The binder covers a patch of helices, strand edges and loops on its target, a glycosyl transferase family 1 domain-containing protein from Geomicrobium sp. JCM 19055. The patch includes both the first residues and the final helix of the target sequence shown.

Target: MIVHHRGSEVRMLKKAQSFNNPYVRVKKSWPEDKVKSNLEFLSHYFDQAIVNDYELYYYVEPYYKSIHVVPHTMDLSKYTPTYPKDHERPLVVHAPSRRDTKGTQYVLPVLEKLKDEGVAFDYELVEGKSHEEALEIYKKATVIVDQLQLGAYGHLSMEAMALGKPVICYIRDDLVKKYPNDLPILSADPKNFETVLRSFLKNSDQYQAVGKAGRSYAEHYHSFDSVANKLITIYNKL

Starting design, a 79-residue minibinder: MSRLQRAVRAVRKELSEDGYSEDDILVILSYFLQLLRRRRRSGSSSSSSSSDEDFREVLRFLKRNFSRGDGFDFDALFN

Predicted starting complex, target first:
């Protein structure tokens, strides 16, 4: 039998810090002792686990003989791509579910600095909105800034890619090697976010190409059929 | 398209109509495939007509035991 783990039940701050990631924050959902106890308990009954991202692999790998990475799915029929236009004033959107875990304290000062320098763009911080309201704002974005601290892309980056939007999101160096080579996310951490954003805003001729690469990535790796076939393959080997 | 692929698509359609999130659907599907494999190996399905009832019975069991957002209680699932 194979157990399917979610990220909130396996992440541990001390382990997250060991990946040379000094900015990392972990959502407080389970105490680490409970996480370890649950993994020790389940590993007596299961030799195999499923996790939804390569980032989660390292939390569960001490407990199981085999670990399968089965990506999250999206209903892509709900996401019509709206690629950014190079002739319009850029809109930078940041939509933190939690400011401290997403690195908003590093994002906002850079946005204000670039505005003060006279760089031609607008920005919008999306908080406290319904999903439908947020989605309408995302459709207007030139680029979506997800998180600068976790080191793996999440649901917001998946939505942005499905909408055909360039994404700035921190990807750990070890995870860059694990993800498909065609992941079109512009990686940035708190140290280099200004450099990455400034360079992106200067290169408007790349906006559509990056957005189209994001849509193609979501179709190839996060469509239901692609992920379901991966599940079927795993269970045919049992 | 295989019989299993058709079953997986039908399960997704039903769960989506019942309001399950994509993440919950994926978790339910992972255990759906495992429970179907266990029933086939136990010899509980001896004909092709019983295979359709196996799919329905397994799906009903999983929906009954699934807590949205929390997942499964493994004692309930495998006892």
């Amino acid at each position: 039998m194979i157990v399917h783990h979610r990220g909130s039940e396996v992440r541990m701050l001390k382990k997250a810090q060991s990946f040379n990631n000094p900015y990392v924050r972990v959502k407080k959902s389970w105490p680490e002792d409970k996480v370890k106890s649950n993994l020790e308990f389940l590993s007596h009954y299961f030799d195999q686990a499923i996790v939804n991202d390569y980032e989660l692999y390292y939390y569960v790998e001490p407990y199981y003989k085999s670990i399968h990475v089965v990506p999250h799915t999206m209903d892509l029929s709900k996401y019509t791509p709206t690629y950014p236009k190079d002739h319009e004033r850029p809109l930078v959107v940041h939509a933190p579910s939690r400011r401290d875990t997403k690195g908003t304290q590093y994002v906002l000062p850079v946005l204000e600095k670039l505005k003060d320098e006279g760089v031609a763009f607008d920005y919008e911080l999306v908080e406290g909105k319904s999903h439908e309201e947020a989605l309408e704002i995302y459709k207007k974005a030139t680029v979506i800034v997800d998180q600068l601290q976790l080191g793996a892309y999440g649901h917001l980056s998946m939505e942005a890619m499905a909408l055909g939007k360039p994404v700035i999101c921190y990807i750990r160096d070890d995870l860059v090697k694990k993800y498909p080579n065609d992941l079109p996310i512009l990686s940035a951490d708190p140290k280099n976010f200004e450099t990455v954003l400034r360079s992106f805003l200067k290169n408007s001729d790349q906006y559509q190409a990056v957005g189209k690469a994001g849509r193609s990535y979501a179709e190839h790796y996060h469509s239901f059929d692609s992920v379901a076939n991966k599940l079927i393959t795993i269970y045919n080997k049992l | 398209m295989s019989r299993l692929q058709r079953a997986v698509r039908a399960v997704r359609k039903e769960l989506s109509e019942d309001g399950y999130s994509e993440d919950d659907i994926l978790v339910i599907l992972s255990y759906f495939l495992q429970l179907l494999r266990r029933r086939r190996r136990s010899g509980s399905s001896s004909s092709s007509s019983s295979s359709d009832e196996d799919f329905r019975e397994v799906l009903r069991f999983l929906k009954r035991n699934f807590s949205r957002g929390d997942g499964f209680d493994f004692d309930a699932l495998f006892n």

All structures and outcomes here come from computation, and none has been measured in an experiment. Each trial changes the binder and is compared with the current lead, the best design so far.

## Trial 1

Are L4V, Y31F, R37L and R41W together likely to hurt the interaction? Prediction: Yes, severely.

In binder helix 2, Y31 hydrogen-bonds to the backbone of target H4, while R37 and R41 bond to the backbone at the target's C-terminal end. The hydrophobic replacements lose these bonds, and W41 finds no lasting contact. In helix 1, V4 still touches target I232. The lost polar links may explain the drop, but no single change is isolated.

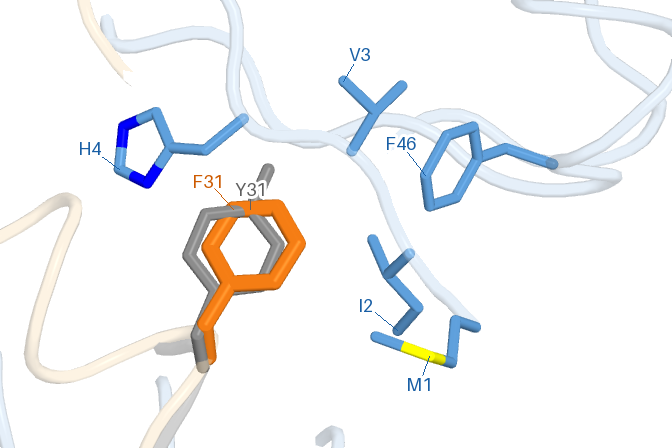
Y31F near target M1, V3 and H4, with the old side chain gray, the new one orange and target residues blue. Here and below, any dashes link polar atoms that lie close in one sampled model; the text counts only contacts that most of the models share.

## Trial 2

Does R37K compromise binding relative to the current lead? Prediction: No, it roughly matches it.

Lysine keeps arginine's hydrogen bonds to the backbone of target Y235 and L238. A long, positive donor of either kind seems to suit the exposed carbonyls at a helix end. A tie is not carried forward, so the starting design stays.

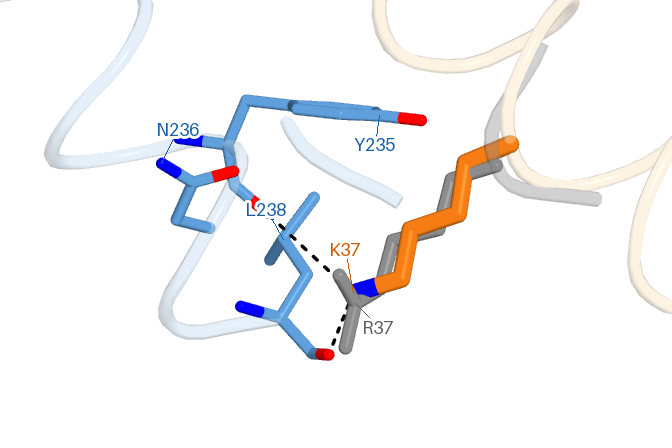
R37K beside target Y235, N236 and L238.

## Trial 3

Is E22A bad news for binding? Prediction: No, it is neutral news.

E22, in binder helix 2, hydrogen-bonds to target T73 and lies against M74. Alanine touches both without the bond. Elsewhere, binder R12 gains a salt bridge to target D225, while binder Q5 loses its bond to target N229. The glutamate looks dispensable, perhaps because such shifts balance out.

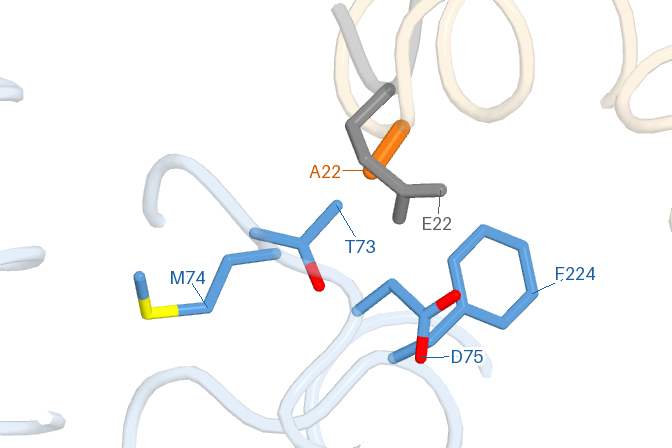
E22A with target T73, M74, D75 and F224.

## Trial 4

Could you say whether E22H is a favourable change for binding? Prediction: No, it is unfavourable.

Histidine also gives up the bond to target T73, and rests against T73, M74 and D75. Since alanine loses that bond at no apparent cost, the contacts do not explain this decline.

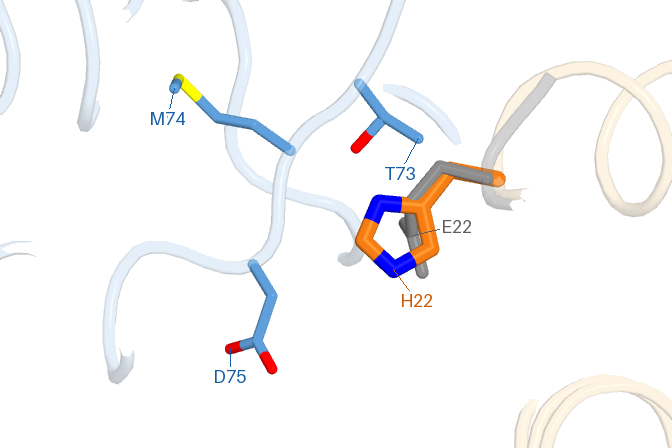
E22H beside target T73, M74 and D75.

## Trial 5

Does L29Y strengthen the binder's hold on the target? Prediction: No, binding gets much weaker.

L29, in binder helix 2, sits against target F224. The tyrosine variant cannot be placed reliably on the target, so its contacts are unknown. A larger ring with a polar tip may fit poorly in this hydrophobic space between helices.

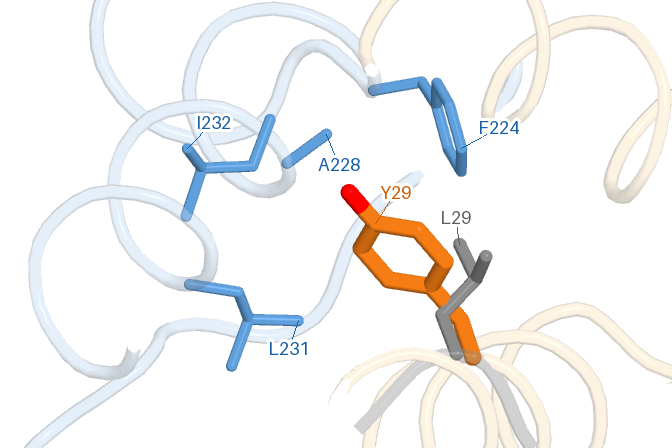
L29Y with target F224, A228, L231 and I232.

## Trial 6

Would you expect V8E, D24A, S30F and R38Q to hurt the interaction? Prediction: Yes, they hurt it greatly.

In the current lead, V8 of helix 1 touches target F224 and I232. Along helix 2, D24 forms a salt bridge with target R6, S30 bonds to target H4, and R38 touches target M1. The variant has no dependable bound structure. Burying a charge at position 8 is one plausible cost, though any of the changes could contribute.

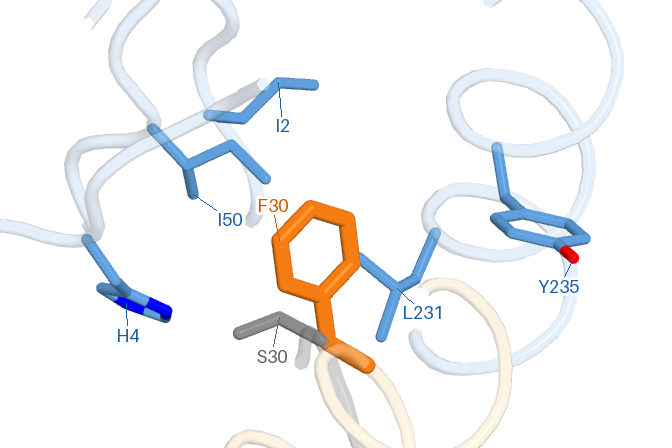
S30F among target I2, H4, I50, L231 and Y235.

## Trial 7

Does V27I compromise binding? Prediction: No, it comes out about level with the current lead.

V27, in binder helix 2, leans on target H4. Isoleucine, one carbon larger, keeps that contact and also reaches target R6. An added contact need not improve a design, and valine stays.

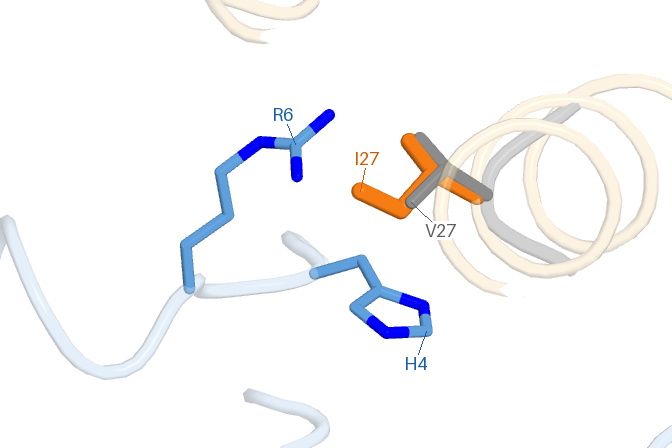
V27I next to target H4 and R6.

## Trial 8

Does L33V spell trouble for binding? Prediction: Yes, binding suffers badly.

From binder helix 2, L33 nestles among target L231, I232 and Y235. Valine reaches only Y235, and binder R37 also loses its hold on target L238. The shorter side chain probably leaves this hydrophobic hollow underfilled.

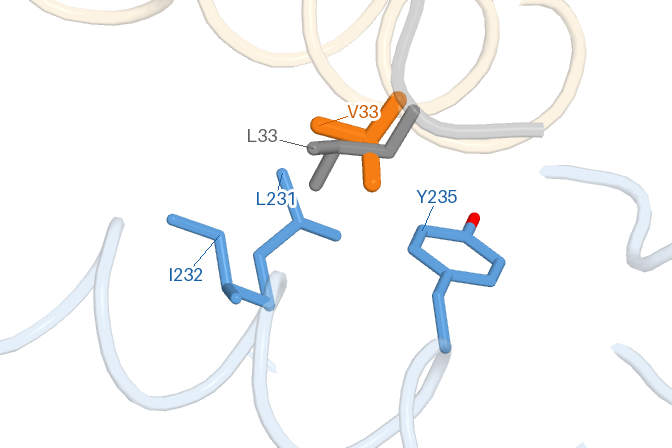
L33V facing target L231, I232 and Y235.

## Trial 9

Would you call S30M favourable for binding? Prediction: It is neutral, neither favourable nor harmful.

Serine, midway along binder helix 2, hydrogen-bonds to target H4 and Y235. Methionine instead makes nonpolar contact with target H4, I50, V70 and L231. The new packing may simply repay the lost bonds, and the current lead keeps serine.

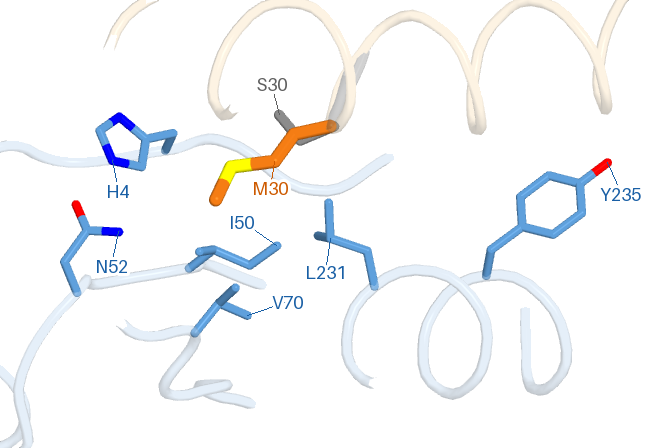
S30M among target H4, I50, V70, L231 and Y235.

## Trial 10

Do L26E, Y31H, F74W and F78M tighten the binder's grip? Prediction: No, it gets far weaker.

L26, in binder helix 2, lies against target H4, V70, V227 and L231. Glutamate leaves this largely hydrophobic cluster and bonds to target H72 and T73. Binder H31 bonds to the target backbone at I2 instead of H4. In helix 4, W74 keeps its predecessor's partners, while M78 trades target M1 for Y45. Lost packing at position 26 is a reasonable suspect, but it is not tested alone.

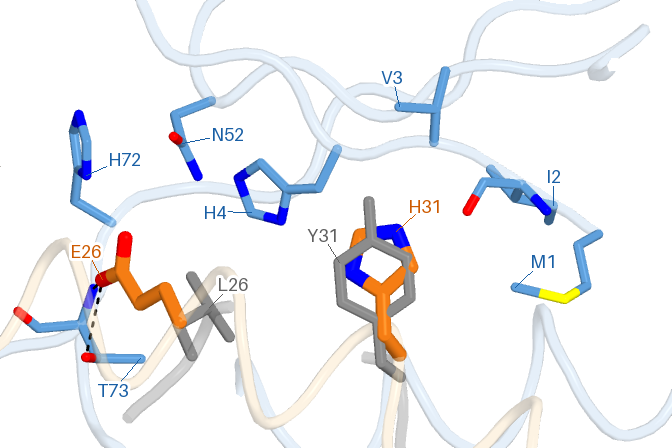
L26E and Y31H with target I2, V3, H4, H72 and T73.

## Trial 11

Are L4R, R12Q, D23E and L33R likely to harm the interaction? Prediction: Yes, by a wide margin.

Binder L4 and L33 both touch target I232, R12 in helix 1 rests on target F224, and D23 in helix 2 bonds to target H72. No trustworthy complex emerges for the variant. Putting charged arginines against a hydrophobic helix face is probably costly, although their effect cannot be separated from the rest.

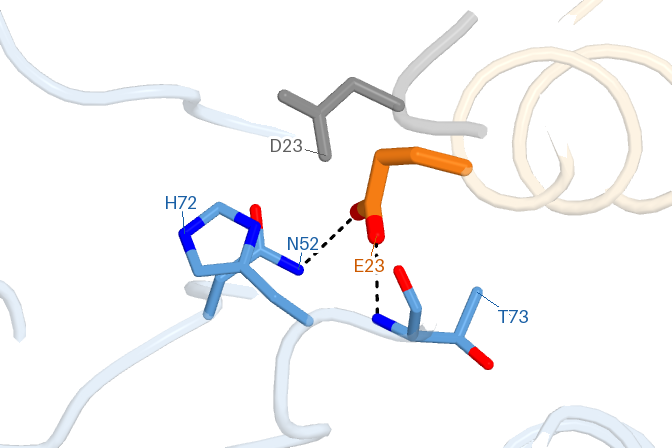
D23E near target N52, H72 and T73.

## Trial 12

Does F74I compromise binding relative to the current lead? Prediction: No, it is an improvement.

F74, in binder helix 4, touches target V3, L42 and F46. Isoleucine lets go of V3 but keeps the others, while binder L77 now meets target M1 and binder L26 meets target T73. The smaller hydrophobic side chain may let its neighbours settle closer. F74I is carried forward in the new lead.

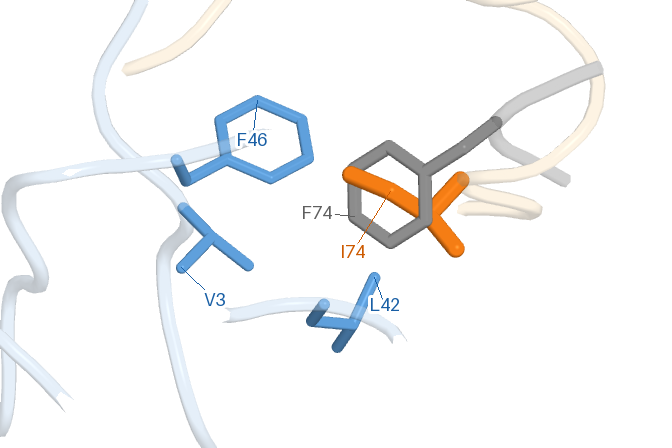
F74I against target V3, L42 and F46.

## Trial 13

Are Q5R, D23L, D24V and R38K bad news for binding? Prediction: Yes, binding suffers heavily.

In the current lead, Q5 of helix 1 bonds to target N229, and D23 and D24 pair with target H72 and R6. Leucine and valine side chains cannot make those polar links, which may account for part of the fall. The variant's placement is too uncertain to show what any new residue, including R5 or K38, does.

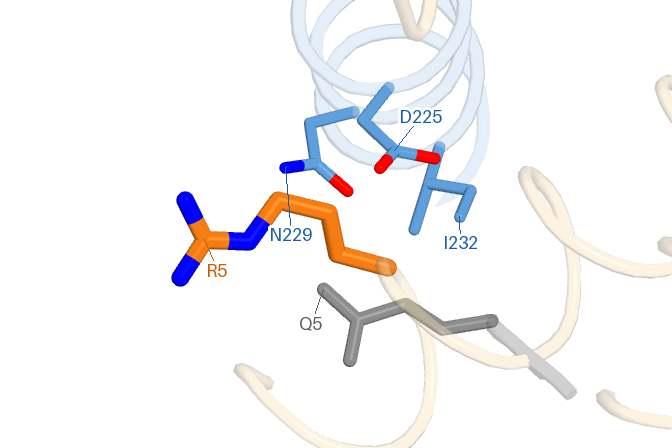
Q5R, laid onto the earlier design's pose, near target D225, N229 and I232.

## Trial 14

Could you say whether L4V, E22N, D24Y and R41N favour binding? Prediction: No, they are strongly unfavourable.

Binder Y24 only grazes target R6, where aspartate makes a salt bridge, and N22 touches target T73 without glutamate's hydrogen bond. V4 stays on target I232, and N41 loses an already faint contact with target L238. The missing charge pair may matter, but position 24 never changes alone. L4V also appears in trial 1, so it cannot be cleared.

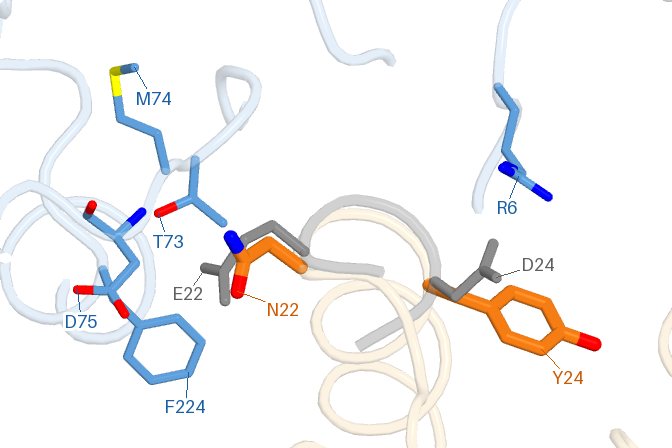
E22N and D24Y with target R6, T73, M74 and D75.

## Trial 15

Does R37K strengthen the hold of a binder carrying F74I? Prediction: No, binding stays roughly where it is.

In this lead, R37 only brushes target Y235 and N236. Lysine bonds to the backbone of target Y235 and L238, yet the extra bonds bring no clear gain. As in trial 2, the two residues look interchangeable, and arginine stays.

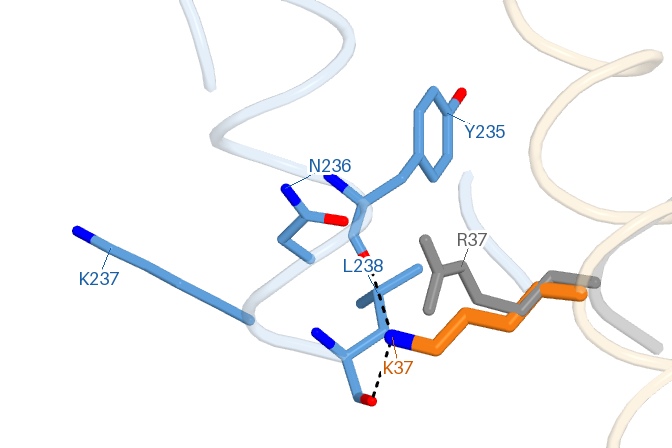
R37K beside target Y235, N236, K237 and L238.

## Trial 16

Is L33V likely to hurt the interaction with F74I in place? Prediction: Yes, it likely does.

Valine again keeps target Y235 and loses L231 and I232. The penalty is milder than in trial 8, but seeing it in both backgrounds supports the idea that leucine's reach matters.

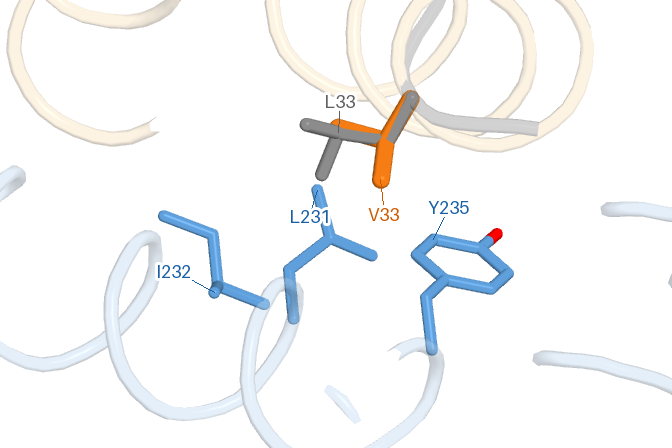
L33V with target L231, I232 and Y235.

## Trial 17

Do R9Y, S16K, L26V and R40E compromise binding relative to the current lead? Prediction: No, together they improve it.

In binder helix 1, Y9 replaces a salt bridge to target D225 with a hydrogen bond and lays its ring against target F224. K16 forms a salt bridge with target D75, and E40 in helix 2 bonds to target Y235, both from positions with no stable contact before. V26 keeps target T73 and V227 but no longer reaches V70 or L231. The new links may outweigh that loss, though no one change can take the credit. All four are kept.

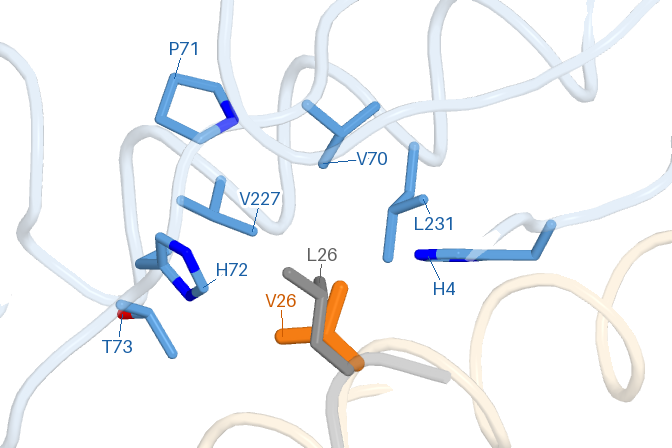
L26V among target H4, V70, T73, V227 and L231.

## The final design

The best design overall comes from trial 17. It carries R9Y, S16K, L26V, R40E and F74I, has a confidently modelled interface, and is predicted to bind better than the start.

Final sequence: MSRLQRAVYAVRKELKEDGYSEDDIVVILSYFLQLLRRRERSGSSSSSSSSDEDFREVLRFLKRNFSRGDGFDIDALFN

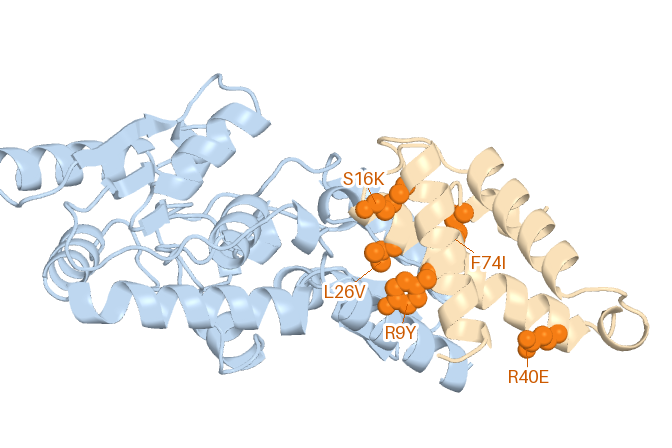
The whole final complex, with the target pale blue, the binder pale orange and side chains that differ from the start as orange spheres.

## What this target wants

The predictions favour hydrophobic side chains against the target's last helix, supplied by binder positions 4, 8, 26, 29 and 33. Single changes support leucine over tyrosine at 29 and over valine at 33. Against target L42 and F46, they favour isoleucine over phenylalanine at binder position 74.

Around this core, the favoured binder offers polar partners: D23 for target H72, D24 for target R6, Y31 for the backbone of target H4, and arginine or lysine at 37 for the target's C-terminal backbone. Binder Y9, K16, V26 and E40 are supported only as a set. There is room for alanine at 22, isoleucine at 27 or methionine at 30.

The predictions argue against histidine at binder position 22. With less certainty, because the evidence comes from combined changes, they also argue against putting charges at 4, 8, 26 or 33 and against stripping away the polar partners around the core.